Biochemist: The target is a phage tail assembly protein from Gammaproteobacteria: MNQTDTDTAAAAPQRDPHAFTLEQPINRGDMTISVVKLRKPNVEATRGLQLATLAQMDVDQLTKLLPRISTPALTEHDVAQLDVADLLKAGGIVLGFLFPKAAGDLQSLSA

The starting minibinder is: SQKEKIVSAAEFFIEIILESDDVELTIAFDNGVRALSQFIKSKEEQKELFREIKELLDEYEEDEEESLSDSARKMLAAIKKMLDKMEKELN

This is the structural model for those sequences.
């Protein structure tokens, strides 16, 4: 029996805002990567990166970051082979993690 | 085409900008669009890229006239101004 078909509108496959479909799938022998999910980076994932430069959509910084936070895990070579449109999508997700939504005075004070 | 792929990715990014309501993302967006436009070989197609993104922003403003915050309106206006500047630089 379906438990909550009418619960959240469009709860289905659009549910993962931190995933994007590659313009060109990546082939890994007998598997193909078509969808990549990014997680919010922790301090360890940003090690050795220039965060101010990353915040400006720097390609080199993104190429170093994405392998650390992607699922399936991408290599730097994989990232270097992405369509540039895919890099723009990935950059948007990453920067959305770095610049979270402001919501009132308490969050403004903590910034 | 590469232009169409970039326009689609820009729409994806704009939705993130509107959800975050943070002006820093508009700066990153403008930087990204400028950098990626270099992968479009024709200057005419580059101009079309900037115009198509502007049209997306105009549609958001028209469709969301009552629900857009003042901050969101300023962000969209700032992006449109930069896109106009990028287009003029190609002339």
């Amino acid at each position: 029996m379906n438990q909550t078909d009418t619960d959240t509108a469009a709860a289905a496959p659009q549910r993962d805002p931190h995933a994007f479909t590659l313009e060109q799938p990546i082939n890994r022998g007998d598997m193909t990567i078509s969808v990549v999910k990014l997680r919010k980076p922790n301090v360890e994932a940003t090690r050795g990166l220039q965060l101010a430069t990353l915040a400006q959509m720097d390609v080199d910084q993104l190429t170093k970051l994405l392998p650390r936070i992607s699922t399936p895990a991408l290599t730097e070579h994989d990232v270097a082979q992405l369509d540039v449109a895919d890099l723009l999508k990935a950059g948007g997700i990453v920067l959305g993690f770095l610049f979270p939504k402001a919501a009132g005075d308490l969050q403004s004070l903590s910034a | 085409s590469q232009k169409e792929k970039i326009v689609s990715a820009a729409e994806f990014f704009i939705e993130i900008i509107l959800e975050s309501d943070d002006v820093e993302l508009t700066i990153a967006f403008d930087n990204g669009v400028r950098a990626l436009s270099q992968f479009i070989k024709s200057k005419e197609e580059q101009k079309e890229l900037f115009r198509e993104i502007k049209e997306l922003l105009d549609e958001y403003e028209e469709d969301e006239e009552e629900s857009l915050s003042d901050s969101a309106r300023k962000m969209l206006a700032a992006i449109k101004k930069m896109l106009d500047k990028m287009e003029k630089e190609l002339n």

Structural biologist: All structures and binding outcomes here are computed predictions, not measurements.

Biochemist: Would the Q2→N/F12→I variant hurt the binder's grip on the target?

Structural biologist: Yes, predicted binding is far weaker, so the starting design remains the template, the best so far on which each variant is built. Originally, binder Q2 hydrogen-bonds to target D83, and F12 rests against target K89 and I93. The variant cannot be placed reliably, and either substitution could be responsible.

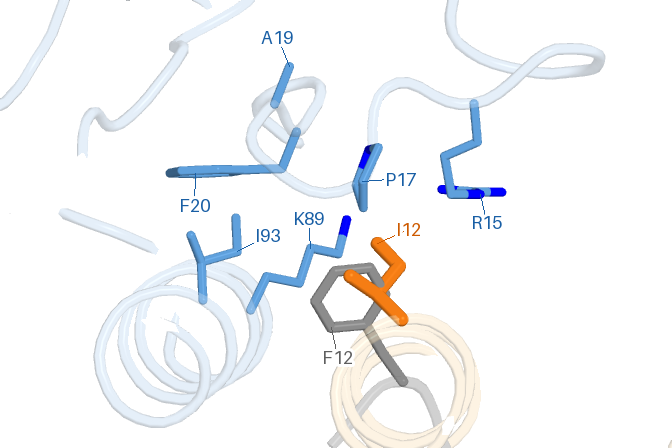
F12→I near target R15, P17, A19, F20, K89 and I93, with the old side chain gray, the new one orange and target residues blue. In every panel, a dashed line is a polar contact in that particular model; only those that persist from model to model count as bonds in the text.

Biochemist: Does G32→A lose or gain affinity relative to the template?

Structural biologist: It loses predicted affinity. This glycine in the binder's second helix only grazes target M57 and L88. Alanine presses against M57, while binder Q2 loses its hydrogen bond to target D83. Even a methyl group may nudge the binder out of position.

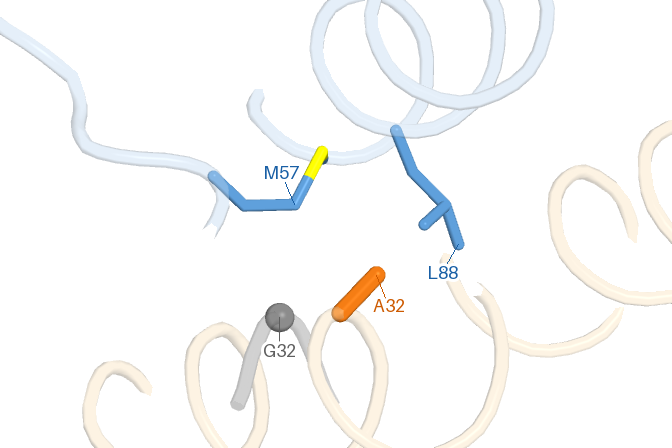
G32→A beside target M57 and L88.

Biochemist: Does F13→I/G32→V improve binding, or is it a liability?

Structural biologist: It's a severe predicted liability, with no dependable binding arrangement. Binder F13 normally covers target M57, L88 and G92, and G32 borders the same patch. Removing the ring may leave a hollow, while valine may crowd the space glycine leaves free.

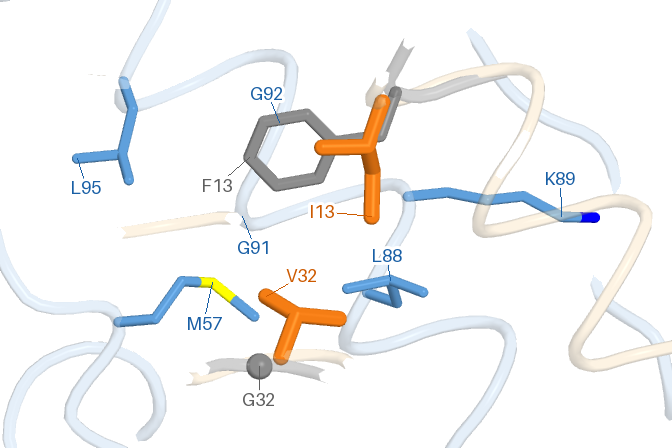
F13→I/G32→V laid onto the template's pose, near target M57, L88 and G92.

Biochemist: Would F12→M/E19→D weaken binding?

Structural biologist: Yes, greatly, in the prediction, and the binder's placement becomes uncertain. Flexible methionine replaces the ring lying against target K89 and I93. Binder E19 only brushes target K101, so I suspect the lost ring, though neither substitution is tested alone.

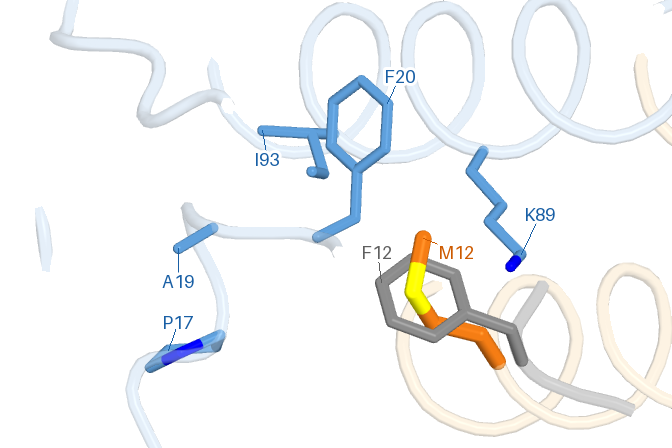
F12→M near target F20, K89 and I93.

Biochemist: Is affinity lost or gained with I6→T/E24→D?

Structural biologist: Much of the predicted affinity is lost, and no trustworthy pose emerges. In the template, I6 meets target V84 and E24 lies against target F99. Threonine is more polar and aspartate shorter, so both could cover these hydrophobic residues less well.

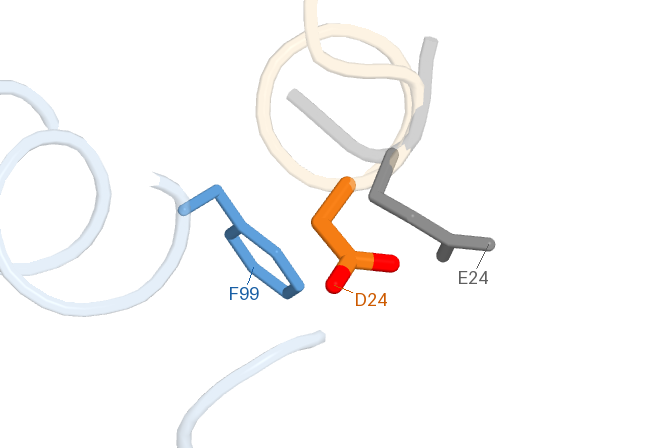
E24→D laid onto the template's pose, beside target F99.

Biochemist: Is Q2→M/F39→Y an improvement or a liability?

Structural biologist: A large predicted liability, leaving the binding mode unresolved. Methionine cannot reproduce binder Q2's hydrogen bond to target D83, and tyrosine adds a polar hydroxyl to the ring touching target V84. Either could be costly.

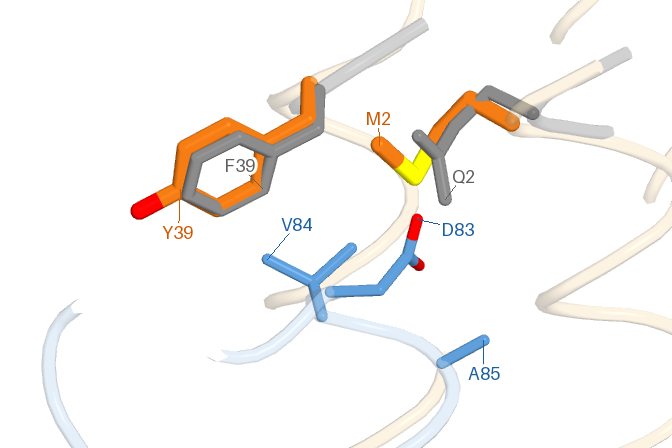
Q2→M/F39→Y laid onto the template's pose, near target D83, V84 and A85.

Biochemist: Would A28→G hurt the binder's grip?

Structural biologist: No, it improves predicted binding, and this variant becomes the template. Alanine sits against target L95, whereas glycine lightly touches target A55, Q56, M57 and L95. Binder S20 also gains a hydrogen bond to the backbone of target F99. Glycine usually destabilizes helices, but removing the methyl here may let the binder settle more snugly.

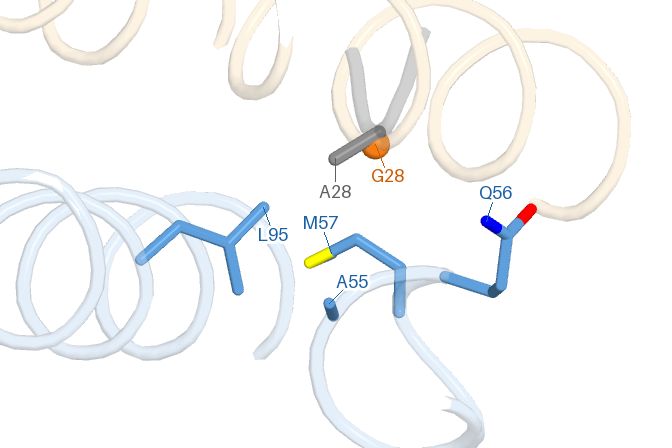
A28→G among target A55, Q56, M57 and L95.

Biochemist: Does I16→S lose or gain affinity?

Structural biologist: Predicted affinity falls steeply, and the binder has no convincing placement. Binder I16 lies over target G92 and I93. A glycine in the target's helix leaves room for a bulky hydrophobic partner, and small, polar serine probably cannot fill it.

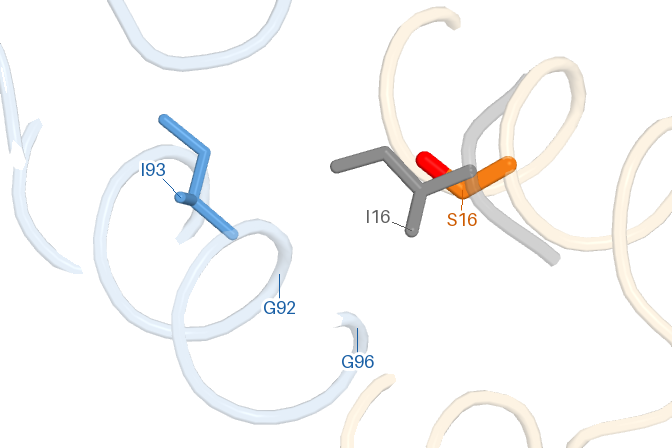
I16→S laid onto the template's pose, near target G92, I93 and G96.

Biochemist: Does F12→W/N31→L help binding or hinder it?

Structural biologist: It hinders modelled binding. Tryptophan keeps contact with target K89 but trades target I93 for F20. Leucine gives up a hydrogen bond to the backbone of target Q56 and meets target L95 and F99 instead.

The binder shifts and gains contacts, including a salt bridge from its E15 to target R15. However, binder Q2 and K5 both let go of target D83, and K5 leaves target E23. The new contacts apparently don't repay those losses.

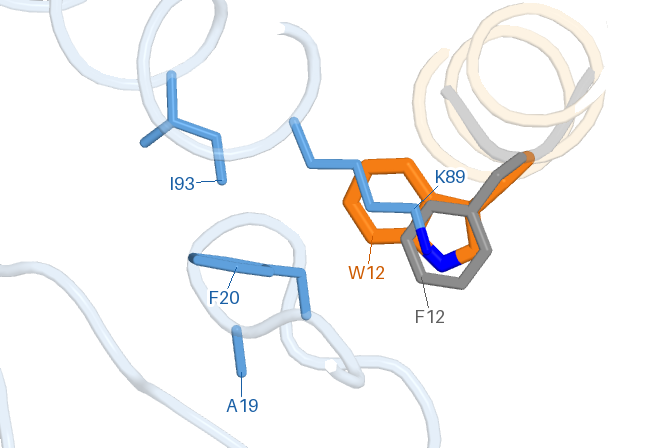
F12→W near target F20, K89 and I93, with the old binder laid onto the new pose.

Biochemist: Would S20→K/A35→L loosen the binder's hold?

Structural biologist: No, the predicted hold improves, and both substitutions enter the template. Lysine gives up serine's hydrogen bond to target F99 but lays its long side chain along target G96, P100 and K101. Leucine just reaches target V59, where alanine has no consistent contact. The added packing may outweigh the lost bond, though the credit can't be divided.

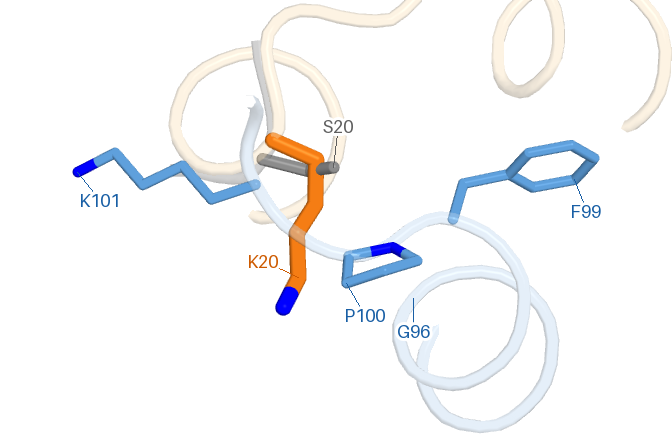
S20→K beside target G96, F99, P100 and K101.

Biochemist: Does affinity fall or rise with D22→N/K88→A?

Structural biologist: It is predicted to rise, and both substitutions carry forward. In the binder's loop, asparagine keeps the contact with target F99 and adds a hydrogen bond to the backbone of target P100. Its amide can donate to a carbonyl, which charged aspartate cannot. That is a plausible cause, since binder position 88 has no lasting target contact either way, but it isn't isolated.

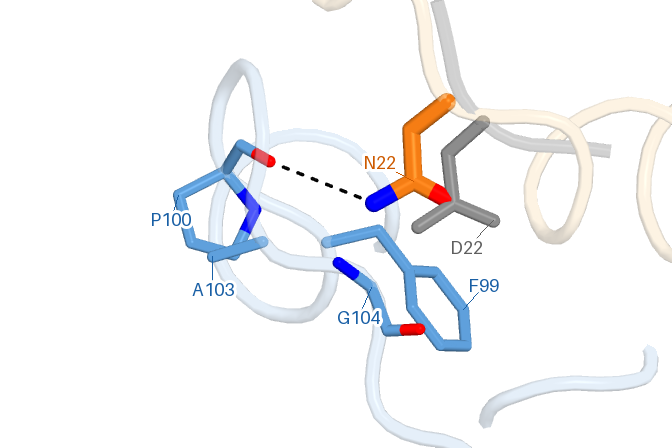
D22→N near target F99, P100, A103 and G104.

Biochemist: Does A9→G/L36→A improve binding, or is it a liability?

Structural biologist: It's a major predicted liability, without a reliable pose. Binder A9 nestles among target A85, L88 and K89, while L36 covers target V84 and L88. Shrinking both probably strips hydrophobic packing from the same target helix.

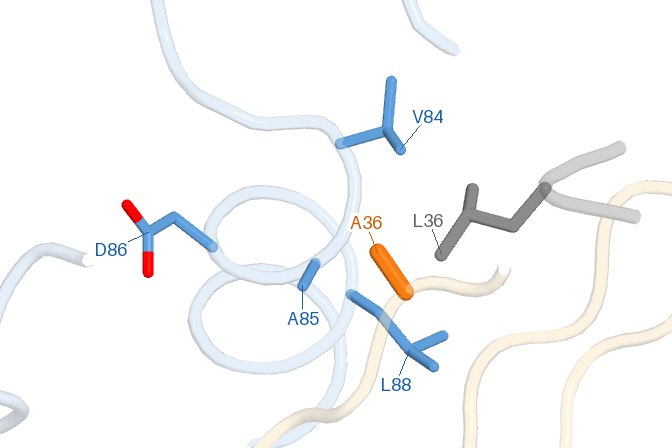
L36→A laid onto the template's pose, near target V84, A85, D86 and L88.

Biochemist: Would A9→G/D30→E hurt the grip?

Structural biologist: Yes, binding is expected to weaken. Glycine only skims target A85, L88 and K89, where alanine fits closely. Neither acidic residue at binder position 30 steadily touches the target, so the missing methyl is the likelier cause.

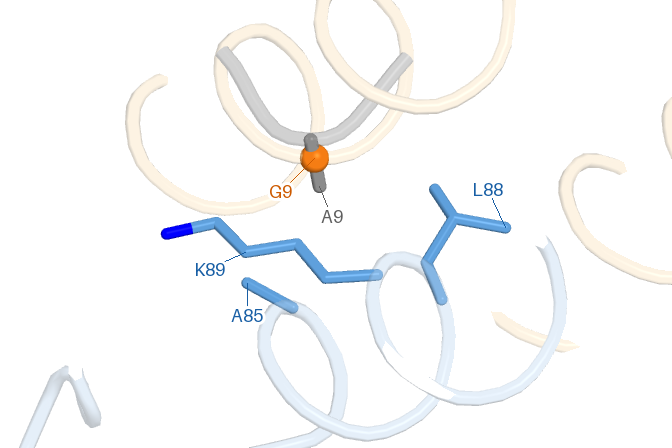
A9→G facing target A85, L88 and K89.

Biochemist: Does A9→G alone lose or gain affinity?

Structural biologist: It loses a great deal of predicted affinity. The same packing fades, and binder Q2's hydrogen bond to target D83 disappears. Alanine probably both fills a small space and steadies the first helix. The contacts don't explain why adding D30→E softens the loss.

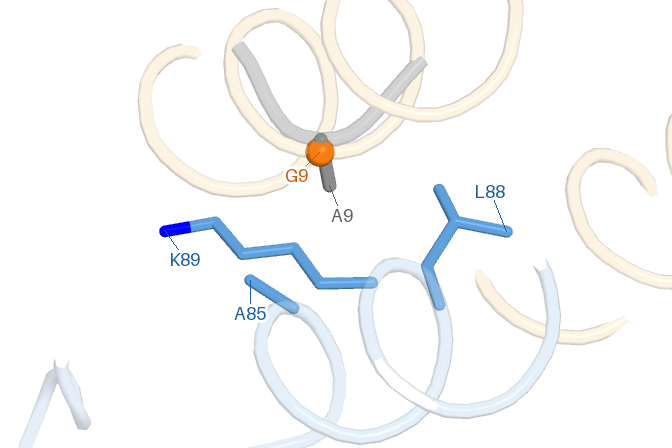
A9→G beside target A85, L88 and K89.

Biochemist: Is F39→H/D70→E a benefit or a liability?

Structural biologist: Neither; predicted binding is about the same, and the template stays. Histidine retains phenylalanine's contact with target V84, suggesting that another flat ring can serve. Binder position 70 makes no persistent target contact before or after.

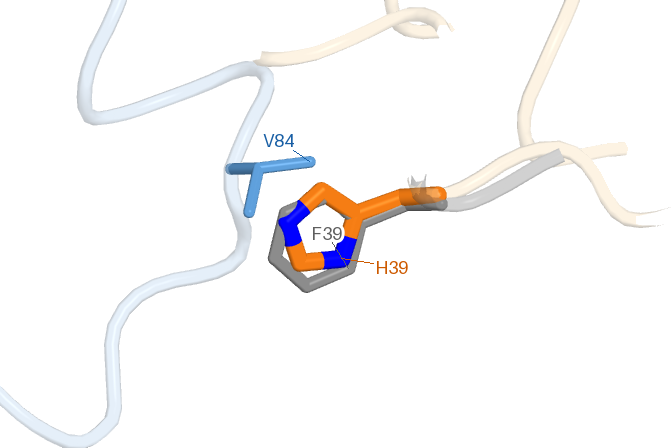
F39→H beside target V84.

Biochemist: Would N22→D/G28→A weaken binding?

Structural biologist: Yes, sharply, according to the prediction. It reverses two adopted substitutions. Aspartate still touches target F99 but loses the hydrogen bond to target P100, and alanine returns a methyl near target A55, M57 and L95 with only glancing contact. This fits the earlier gains without separating the two effects.

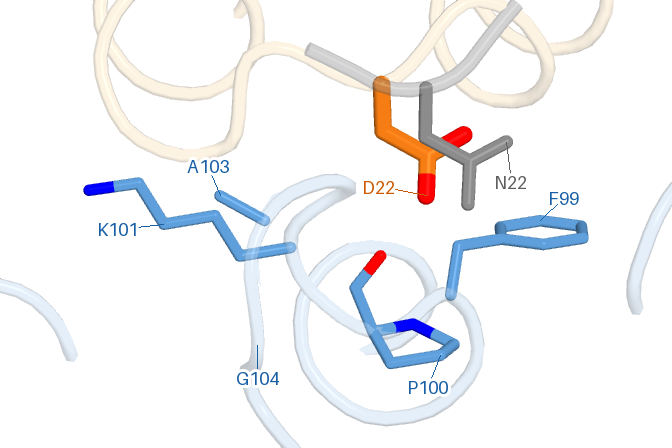
N22→D near target F99, P100 and K101.

Biochemist: Is affinity lost or gained with Q2→R/N22→H?

Structural biologist: Computed affinity is lost. Arginine drops the hydrogen bond to target D83 and merely brushes target V84. Histidine stays against target F99 but no longer bonds to P100. Binder I6 and K20 pick up packing against target V84 and K101, respectively, apparently too little to compensate.

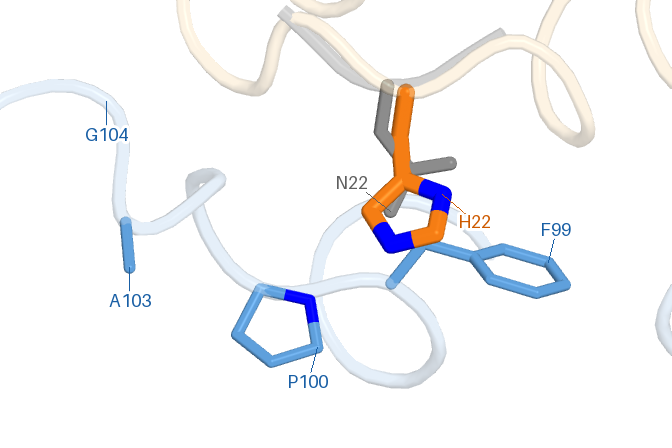
N22→H near target F99, P100, A103 and G104.

Biochemist: Does E24→D/F39→I improve binding or impair it?

Structural biologist: It badly impairs predicted binding. Aspartate still meets target F99 and isoleucine still meets target V84, so the contacts alone don't explain it. Shorter reach or the loss of a flat ring might matter.

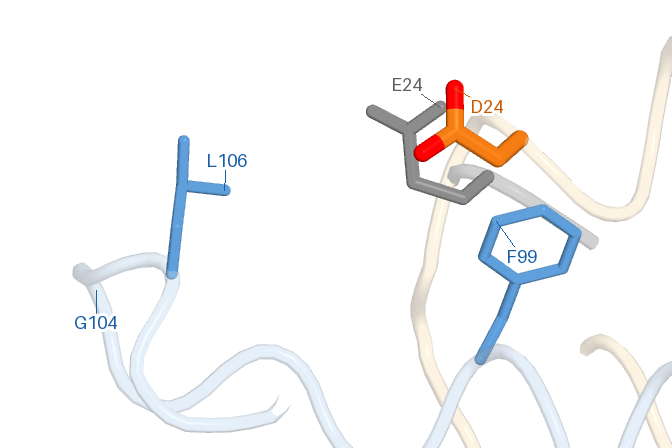
E24→D near target F99, G104 and L106.

Biochemist: Would Q2→I/L25→N hurt the binder's grip?

Structural biologist: Yes, modelled binding weakens. Isoleucine exchanges the hydrogen bond to target D83 for packing against target V84. Asparagine stays against target F99 and bonds to its backbone, but loses leucine's contact with target L95. Binder K20 also gains a backbone hydrogen bond with target K101. The new bonds seem not to replace what is lost.

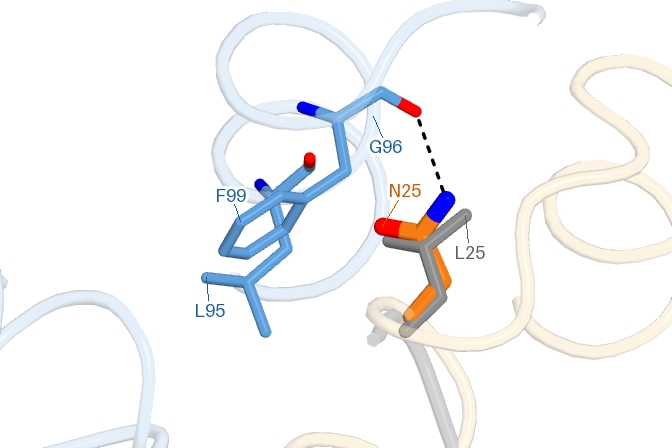
L25→N beside target L95, G96 and F99.

Biochemist: Which design is best overall?

Structural biologist: The one carrying S20→K/D22→N/A28→G/A35→L/K88→A. It is predicted to bind far better than the start, with a confidently modelled interface: SQKEKIVSAAEFFIEIILEKDNVELTIGFDNGVRLLSQFIKSKEEQKELFREIKELLDEYEEDEEESLSDSARKMLAAIKKMLDKMEAELN

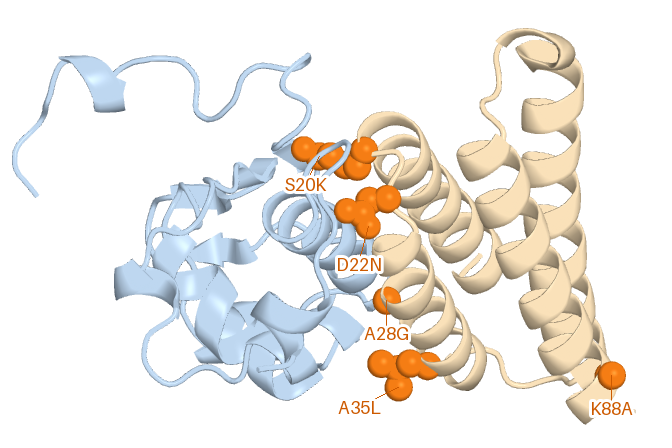
The final complex, with the target pale blue, the binder pale orange and side chains that differ from the start as orange spheres.

Biochemist: What does this target want from a binder?

Structural biologist: The predictions favor a hydrophobic face covering the target from V84 to F99. On the binder, that means small A9, aromatic F12 and F13, aliphatic I16, L25 and L36, and a ring at 39, either phenylalanine or histidine. Glycine is preferred to alanine at binder positions 28 and 32, where space seems tight.

Around that face, they favor binder Q2 hydrogen-bonding and K5 forming a salt bridge to target D83, with N22 and N31 bonding to the target backbone at P100 and Q56. The long side chains of binder K20 and E24 lie against target P100 and F99, respectively.

They disfavor removing the methyl at binder position 9 or making position 16 small and polar. Variants that replace binder F12, shorten E24 or lose the hydrogen bond to target D83 also consistently fare worse, though other changes always accompany those.